Editing a minibinder against duck ATPase family AAA domain-containing protein 2-like

The target was ATPase family AAA domain-containing protein 2-like, from Anas platyrhynchos.

Target sequence: MLEEEEEDTLRELRIFLRDVTHRLATDRRFREFAKPVDPQKVPDYATRIKEPMDLSTVLTQIDSRQYLTAGDYLKDIDLICNNALEYYPDQRSTSEDVLFSPSLKKSVKRIDG

Starting minibinder: MKLTKEEFIEELKEKFEDFKEEAEDLKEKARNNPDPREGIREVMKLAKKFLKMVLRMIPRSDDDDAKEEFRKLTPDFLIFLLILYLRYLFFRR

Folding the sequences together gives this model.
Amino acid sequence: MLEEEEEDTLRELRIFLRDVTHRLATDRRFREFAKPVDPQKVPDYATRIKEPMDLSTVLTQIDSRQYLTAGDYLKDIDLICNNALEYYPDQRSTSEDVLFSPSLKKSVKRIDG
Amino acid sequence: MKLTKEEFIEELKEKFEDFKEEAEDLKEKARNNPDPREGIREVMKLAKKFLKMVLRMIPRSDDDDAKEEFRKLTPDFLIFLLILYLRYLFFRR
Repeated sequence: MLEEEEEDTLRELRIFLRDVTHRLATDRRFREFAKPVDPQKVPDYATRIKEPMDLSTVLTQIDSRQYLTAGDYLKDIDLICNNALEYYPDQRSTSEDVLFSPSLKKSVKRIDG
Repeated sequence: MKLTKEEFIEELKEKFEDFKEEAEDLKEKARNNPDPREGIREVMKLAKKFLKMVLRMIPRSDDDDAKEEFRKLTPDFLIFLLILYLRYLFFRR
């Protein structure tokens, strides 16, 4: 059935996006976006950022079958990055490594991909 | 319509060469562009085109070897594009 083939394709897409998102969450350039901003450490964040987003929430959205098109996923990736620029505008021009976290991060594991 | 293993791999390689060429053009523009805002839009547009290609190709082969090659190559390229996007956003001169 066409409906079954479409569901198989979307399941494969979720596997693909899950792999990409997990690898981003461990990449040192995206690692700072791995988890939601901690409201105790950054109490004014929610007043300035209307739609918080992070890679762990993206993983939840994938598992909840919220991403049906290419644009759906990339919109949330775009949102993650633009929220960081809005909250930390001085970070744009100063570093190849993005350091936006108001919280401590674990030691960096070498990322191969 | 299903492709043979060989047809699928050949099409994948052709698509990858096209995407690689576009990505290299965007990298060169980033080095020469004083305003990165157009580059940001261009990279996300290319990432969207790439994901649309992924969606289109997923159902086109039932061959396990072809699917494994596809799963091996395609995440790496999307990650590359998203890292390029990040560099445009957090541009350094």

Every structure and every change in binding described here was computed, and none was measured.

1. We began with K48R+I83R, set against the starting design as the incumbent, the best so far. Binder K48 lay against target L74, and binder I83 against target R29 and F30. Predicted affinity was essentially unchanged, so the incumbent stayed. R48 only grazed the target, while R83 formed a salt bridge with target D27 but sat near the positive R29. Attraction and repulsion may have cancelled.

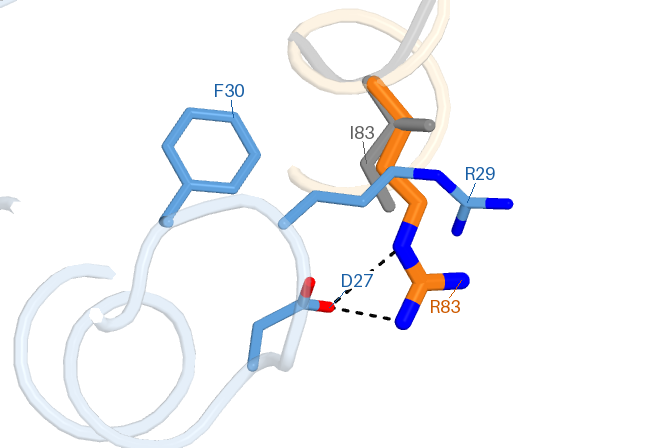
I83R beside target D27, R29 and F30, with the old side chain in gray, the new one in orange and target residues in blue. Each close-up shows one of several predicted models, with close polar atoms joined by dashes; only those that persist from model to model count as bonds in the text.

2. Next came L78S+L86D. Both leucines were on the binder's third helix, L78 touching target F16 and V20, and L86 touching target R29 and F30. This candidate was predicted to bind much more weakly. The binder shifted, S78 met target R23, D86 made little contact, and the salt bridge from binder D76 to R23 disappeared. Small polar side chains were probably poor covers for these largely hydrophobic patches.

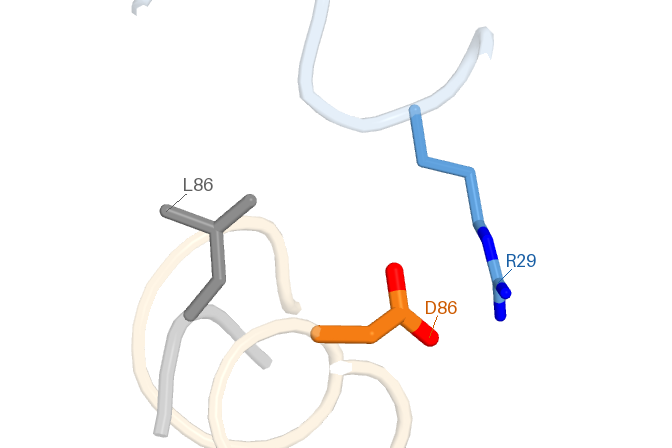
L86D near target R29, with the old binder laid onto the new pose.

3. In K48M+P75W, the edits replaced the lysine beside target L74 and a proline resting on target F16 and D19. By the score, the candidate was far inferior. M48 kept the L74 contact, but W75 lay against target V20, R23 and L24 in an altered pose, and binder I58 lost target T9 and L13. The bulky tryptophan may have displaced the binder, although the methionine could have contributed.

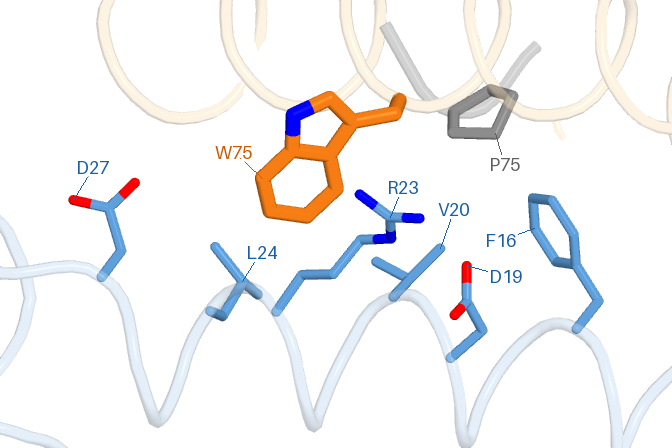
P75W with target F16, D19, V20, R23, L24 and D27.

4. M44L+Y85H changed a methionine that touched target L74 and a tyrosine that hydrogen-bonded to target D78 and leaned on C81. Predicted affinity was lower. Binder H85 preserved the tyrosine's contacts, whereas L44 met target D78 instead of L74. Trading a hydrophobic partner for a charged one was a plausible cost, as was the smaller ring at 85.

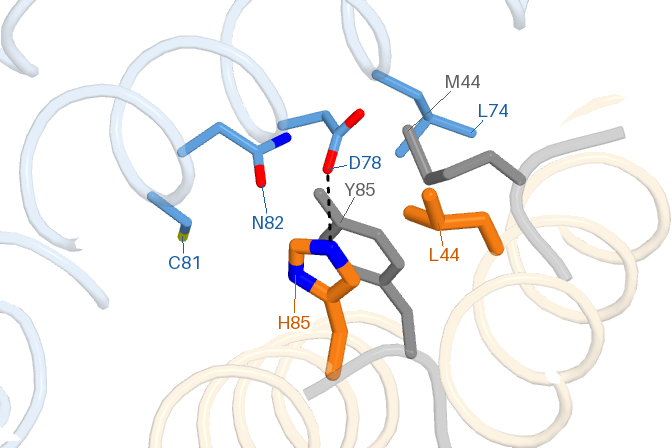
Y85H and M44L with target L74, D78, C81 and N82.

5. We then had R71H+L78F. Binder R71 formed a salt bridge with target E12, and binder L78 covered target F16 and V20. Weaker binding was predicted. F78 extended its reach to target Y73 and L74, but H71 lost the bridge, and the one between binder K2 and target E5 went too. Those losses may have outweighed whatever the ring added.

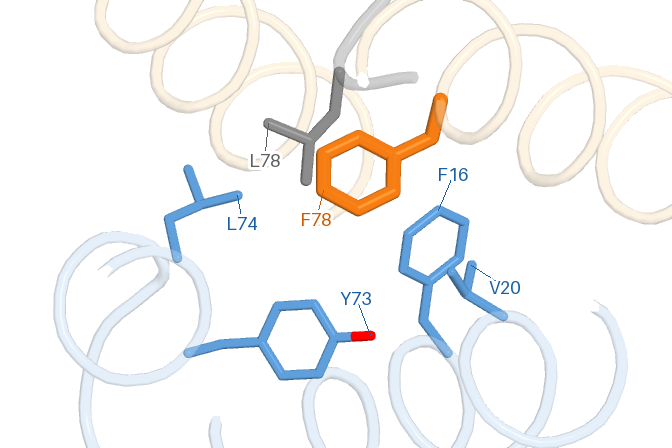
L78F with target F16, V20, Y73 and L74.

6. With I79T+L86F, the residues replaced were an isoleucine against target V20, R23 and L24, and the leucine against target R29 and F30. The candidate was predicted to bind more tightly and became the incumbent. T79 kept only R23, F86 rested on target F30, and binder L82 picked up target L24. An aromatic ring probably suited the F30 patch, which would also fit the poor showing of aspartate there, but neither edit was tested alone.

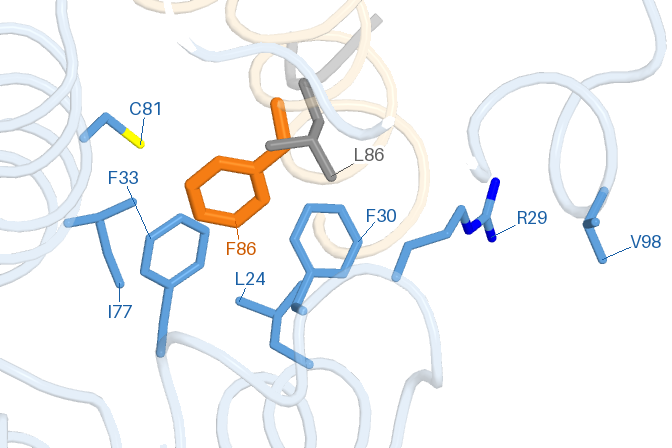
L86F among target L24, R29, F30, F33, I77, C81 and V98.

7. P75Q+L78F followed. In the incumbent, binder P75 touched target F16, D19 and R23, and binder L78 touched F16 and V20. The score did not separate the two designs, and the edits were not kept. Q75 contacted target F16, D19 and V20, and F78 again reached Y73 and L74. However, binder R71 lost its bridge to target E12 and binder I58 lost target L13, perhaps offsetting the extra packing.

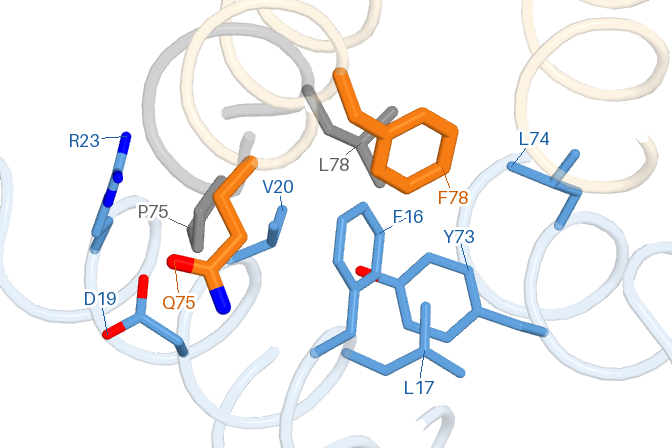
P75Q and L78F with target F16, L17, D19, V20, R23, Y73 and L74.

8. L55I+L89K involved two helices of the binder. On the second, L55 touched target L13, T69 and A70; on the third, L89 touched target C81 and L85. Predicted affinity was higher, and both edits were carried forward. I55 retained L13 and A70. K89 still lay along L85, while adding a salt bridge to target D78 and a hydrogen bond to N82. The lysine seemed the likelier contributor, since its carbon chain can cover hydrophobic surface while its tip reaches polar partners.

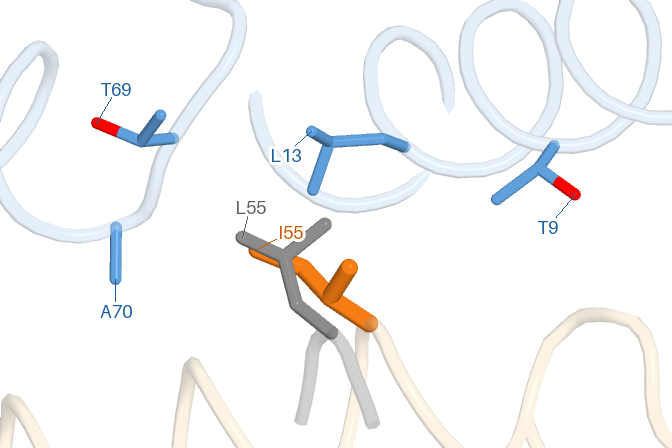
L55I with target T9, L13, T69 and A70.

9. D25E+P36M altered residues in the binder's first and second helices, neither in steady contact with the target. Binding was predicted to be about the same, and the incumbent remained. The replacements found no lasting partners either, so both positions probably lay outside the interface.

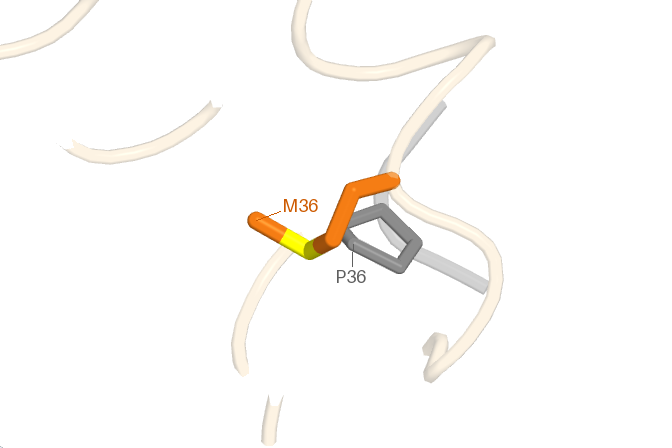
P36M, with the old binder laid onto the new pose and no target residue close enough to draw.

10. In L78F+F90V, one phenylalanine came in and another went out. Binder L78 touched target F16 and V20, and binder F90 touched target F33, C81, A84 and L85. This candidate was superior by the score and took over as incumbent. The binder settled differently: F78 added target Y73, V90 kept only C81, binder F86 gained target I80, and binder F91 reached target F33. Since L78F had brought no net gain in its earlier pairings, the smaller residue at 90 may have allowed a seating that suited the ring.

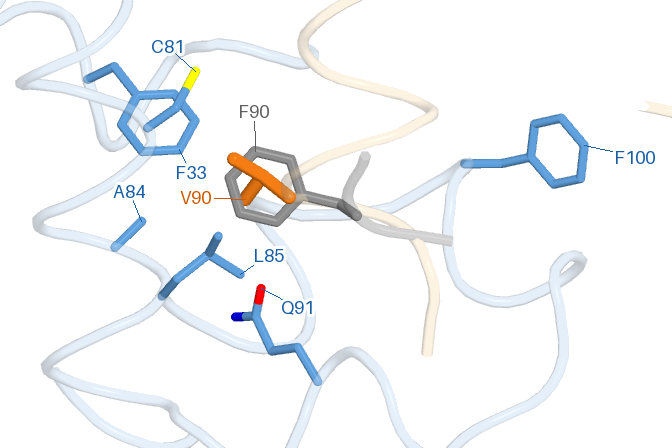
F90V with target F33, C81, A84, L85, Q91 and F100.

11. A47Q+K89L replaced an alanine that just brushed target L74, and the lysine that engaged target D78, C81, N82 and L85. Predicted affinity was much lower. Binder Q47 made fuller contact with L74, and L89 kept C81 and L85, but the salt bridge and hydrogen bond were gone. Together with candidate 8, this suggested that the lysine's polar contacts mattered, though glutamine at 47 may also have been costly.

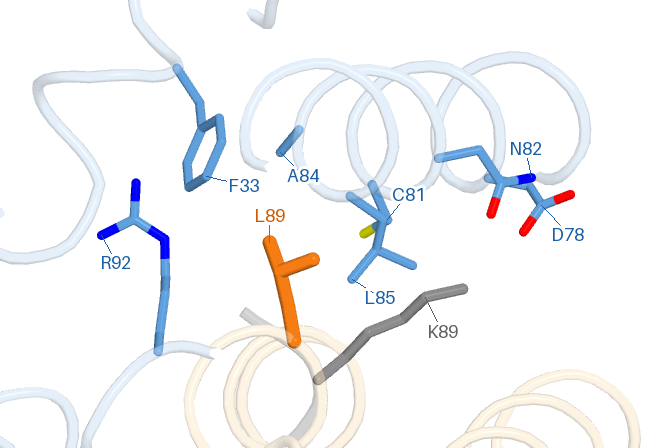
K89L with target F33, D78, C81, N82, A84, L85 and R92.

12. Then came P75Q+R87Y. Binder P75 now touched only target F16, and binder R87 had no steady partner. There was no clear change in predicted affinity, so the incumbent stood. Q75 added target D19 and V20, and Y87 found target V98 and L99, while binder L51 lost target Y73 and binder I55 lost target T69. Gains at the edge may simply have balanced losses along the second helix.

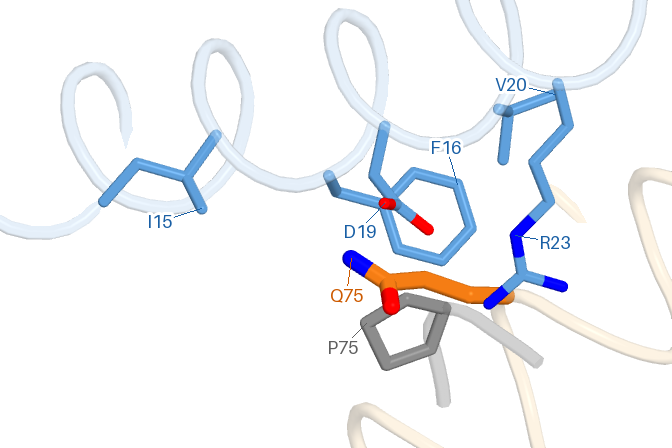
P75Q with target I15, F16, D19, V20 and R23.

13. Y88L+R93L changed two residues near the binder's C-terminus, neither with a regular target contact. The candidate was level with the incumbent by the score and was not adopted. Neither leucine engaged the target, and the other contacts held. Added hydrophobicity apparently offered nothing without a surface to cover.

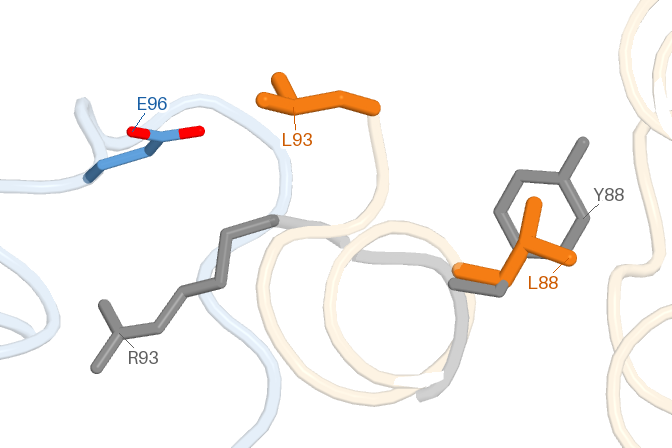
R93L and Y88L near target E96, with the old binder laid onto the new pose.

14. F78N+F91R exchanged two binder rings, F78 against target F16, V20 and Y73, and F91 against target F33. Far weaker binding was predicted. The pose moved, N78 held on to F16 alone, and R91 met target S93 instead of F33. As in candidate 2, polar side chains had replaced hydrophobic ones, probably leaving those patches poorly covered.

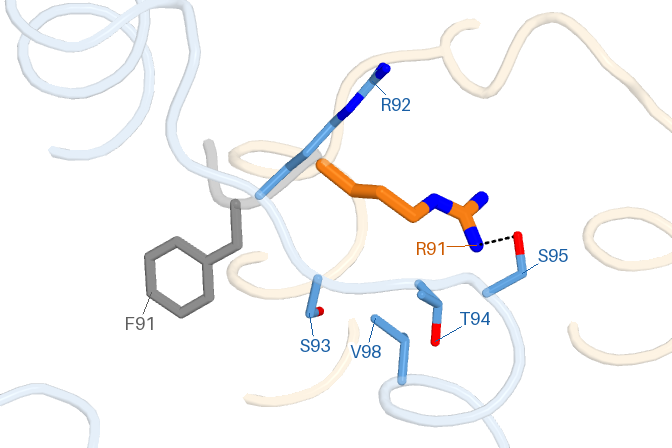
F91R with target R92, S93, T94, S95 and V98, the old binder laid onto the new pose.

15. V54A+F78L shortened two binder side chains that shared target F16, with F78 also touching V20 and Y73. The candidate was inferior by the score. A54 scarcely reached F16, and L78 kept F16 and V20 but lost Y73. Thinner packing around target F16 was the likely reason, and either edit could have contributed.

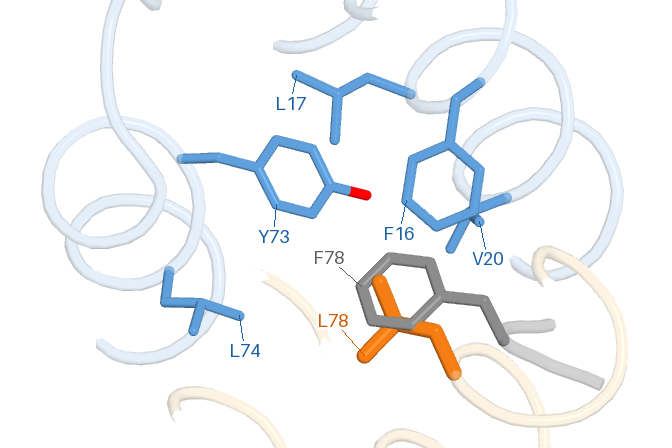
F78L with target F16, L17, V20, Y73 and L74.

16. F78L+R87L again replaced the ring against target F16, V20 and Y73, this time alongside an arginine with no steady contact. Predicted affinity came out lower. Binder L87 touched nothing consistently, and L78 again missed Y73. The binder also moved, with its F86, V90 and F91 losing target I77, C81 and F33, respectively. Because position 87 had tolerated tyrosine, this pointed, without proof, to phenylalanine at 78 supporting the incumbent's pose.

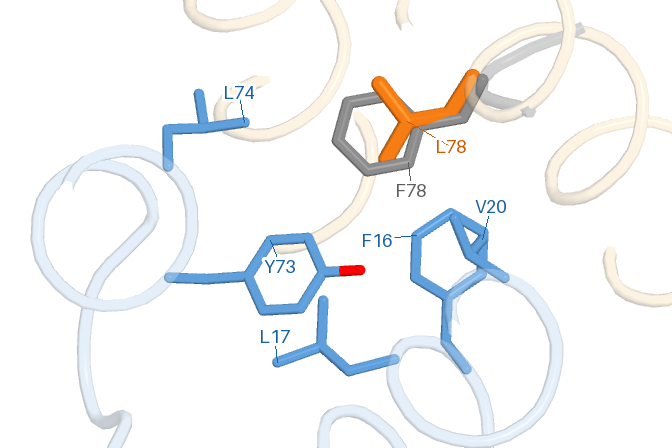
F78L, from its pairing with R87L, beside target F16, L17, V20, Y73 and L74.

17. In M44I+I55W, both edits fell on the binder's second helix, where M44 touched target L74 and I55 touched target L13, T69 and A70. The candidate was predicted to bind more weakly. I44 hardly reached L74. W55 spread over target L10, L13, L68 and T69 but left A70, and binder L51 lost target L17 and Y73. The large ring may have pushed the helix away, and, as in candidate 4, a branched residue at 44 did not reproduce methionine's contact.

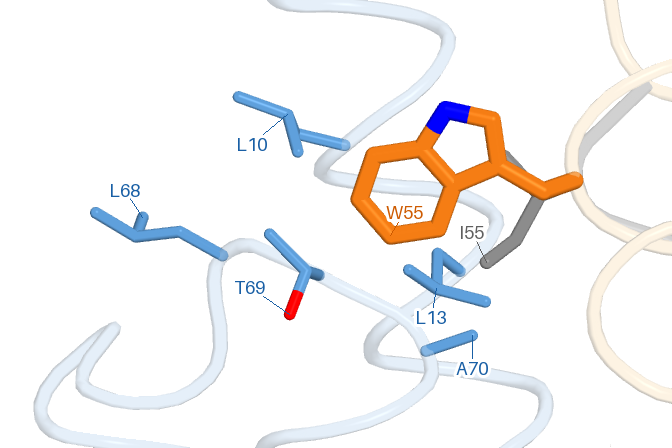
I55W with target L10, L13, L68, T69 and A70.

18. L82F+R93S replaced a leucine against target L24 and the terminal arginine, which had no steady partner. Predicted affinity was far lower. Binder F82 touched target V20, L24, Y73, L74 and I77, but binder L51, F78 and I83 lost target L17, Y73 and L24, respectively. S93 made no lasting contact, and leucine there had been tolerated, so the likelier cause was F82 crowding its neighbours.

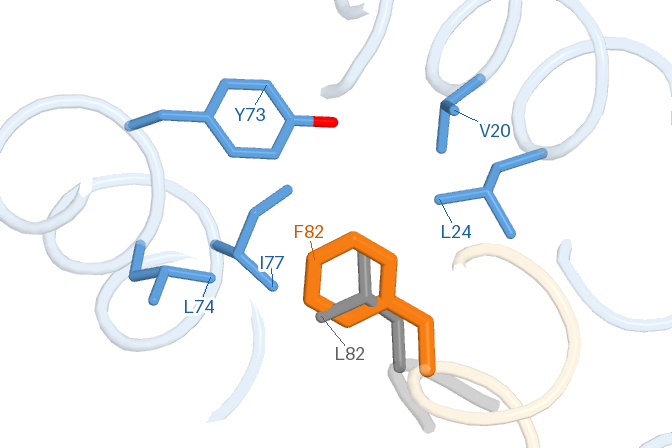
L82F among target V20, L24, Y73, L74 and I77.

The best design overall was therefore candidate 10, carrying L55I+L78F+I79T+L86F+L89K+F90V. It was predicted to bind much more tightly than the starting design, and its interface was modelled with confidence.

Final minibinder: MKLTKEEFIEELKEKFEDFKEEAEDLKEKARNNPDPREGIREVMKLAKKFLKMVIRMIPRSDDDDAKEEFRKLTPDFFTFLLILYFRYKVFRR

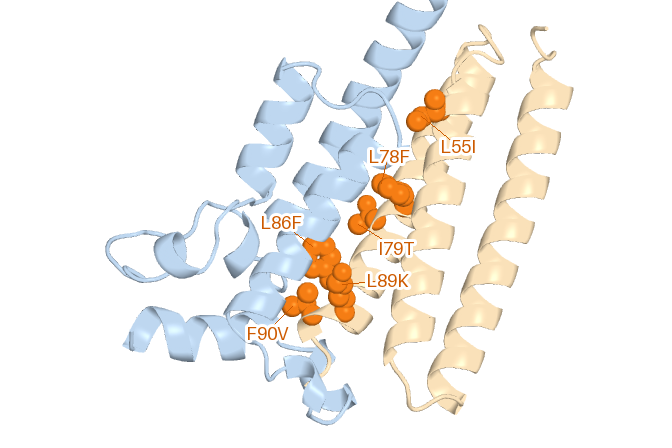
The final complex, with the target in pale blue, the binder in pale orange and the side chains that differ from the start as orange spheres.

So what did this target want? The predictions favored closely fitted hydrophobic side chains from two binder helices, bearing in mind that edits always came in pairs. Binder L51, V54 and F78 gathered around target F16, with phenylalanine at 78 also reaching Y73. Aliphatic residues at 55 and 58 covered target L13, and methionine at 44 reached target L74. Further along, the favored combination was leucine at 82 against target L24, phenylalanine at 86 against F30, F33 and I77, a small valine at 90 against C81, and phenylalanine at 91 against F33.

Around that core, the predictions favored lysine at binder 89 for target D78 and N82, with binder Y85 also hydrogen-bonding to D78 and the compact T79 beside target R23. The best design retained salt bridges from binder K2, R71 and D76 to target E5, E12 and R23, respectively, although their separate worth was not established.

The predictions argued against polar residues at binder 78, 86 and 91, and against losing the lysine at 89. Candidates with tryptophan at 55 or 75, or phenylalanine at 82, also fared worse, even though those rings found new contacts. Edits at 25, 36, 88 and 93 brought no predicted gain. A larger side chain seemed to help only where its neighbours could still fit against the target.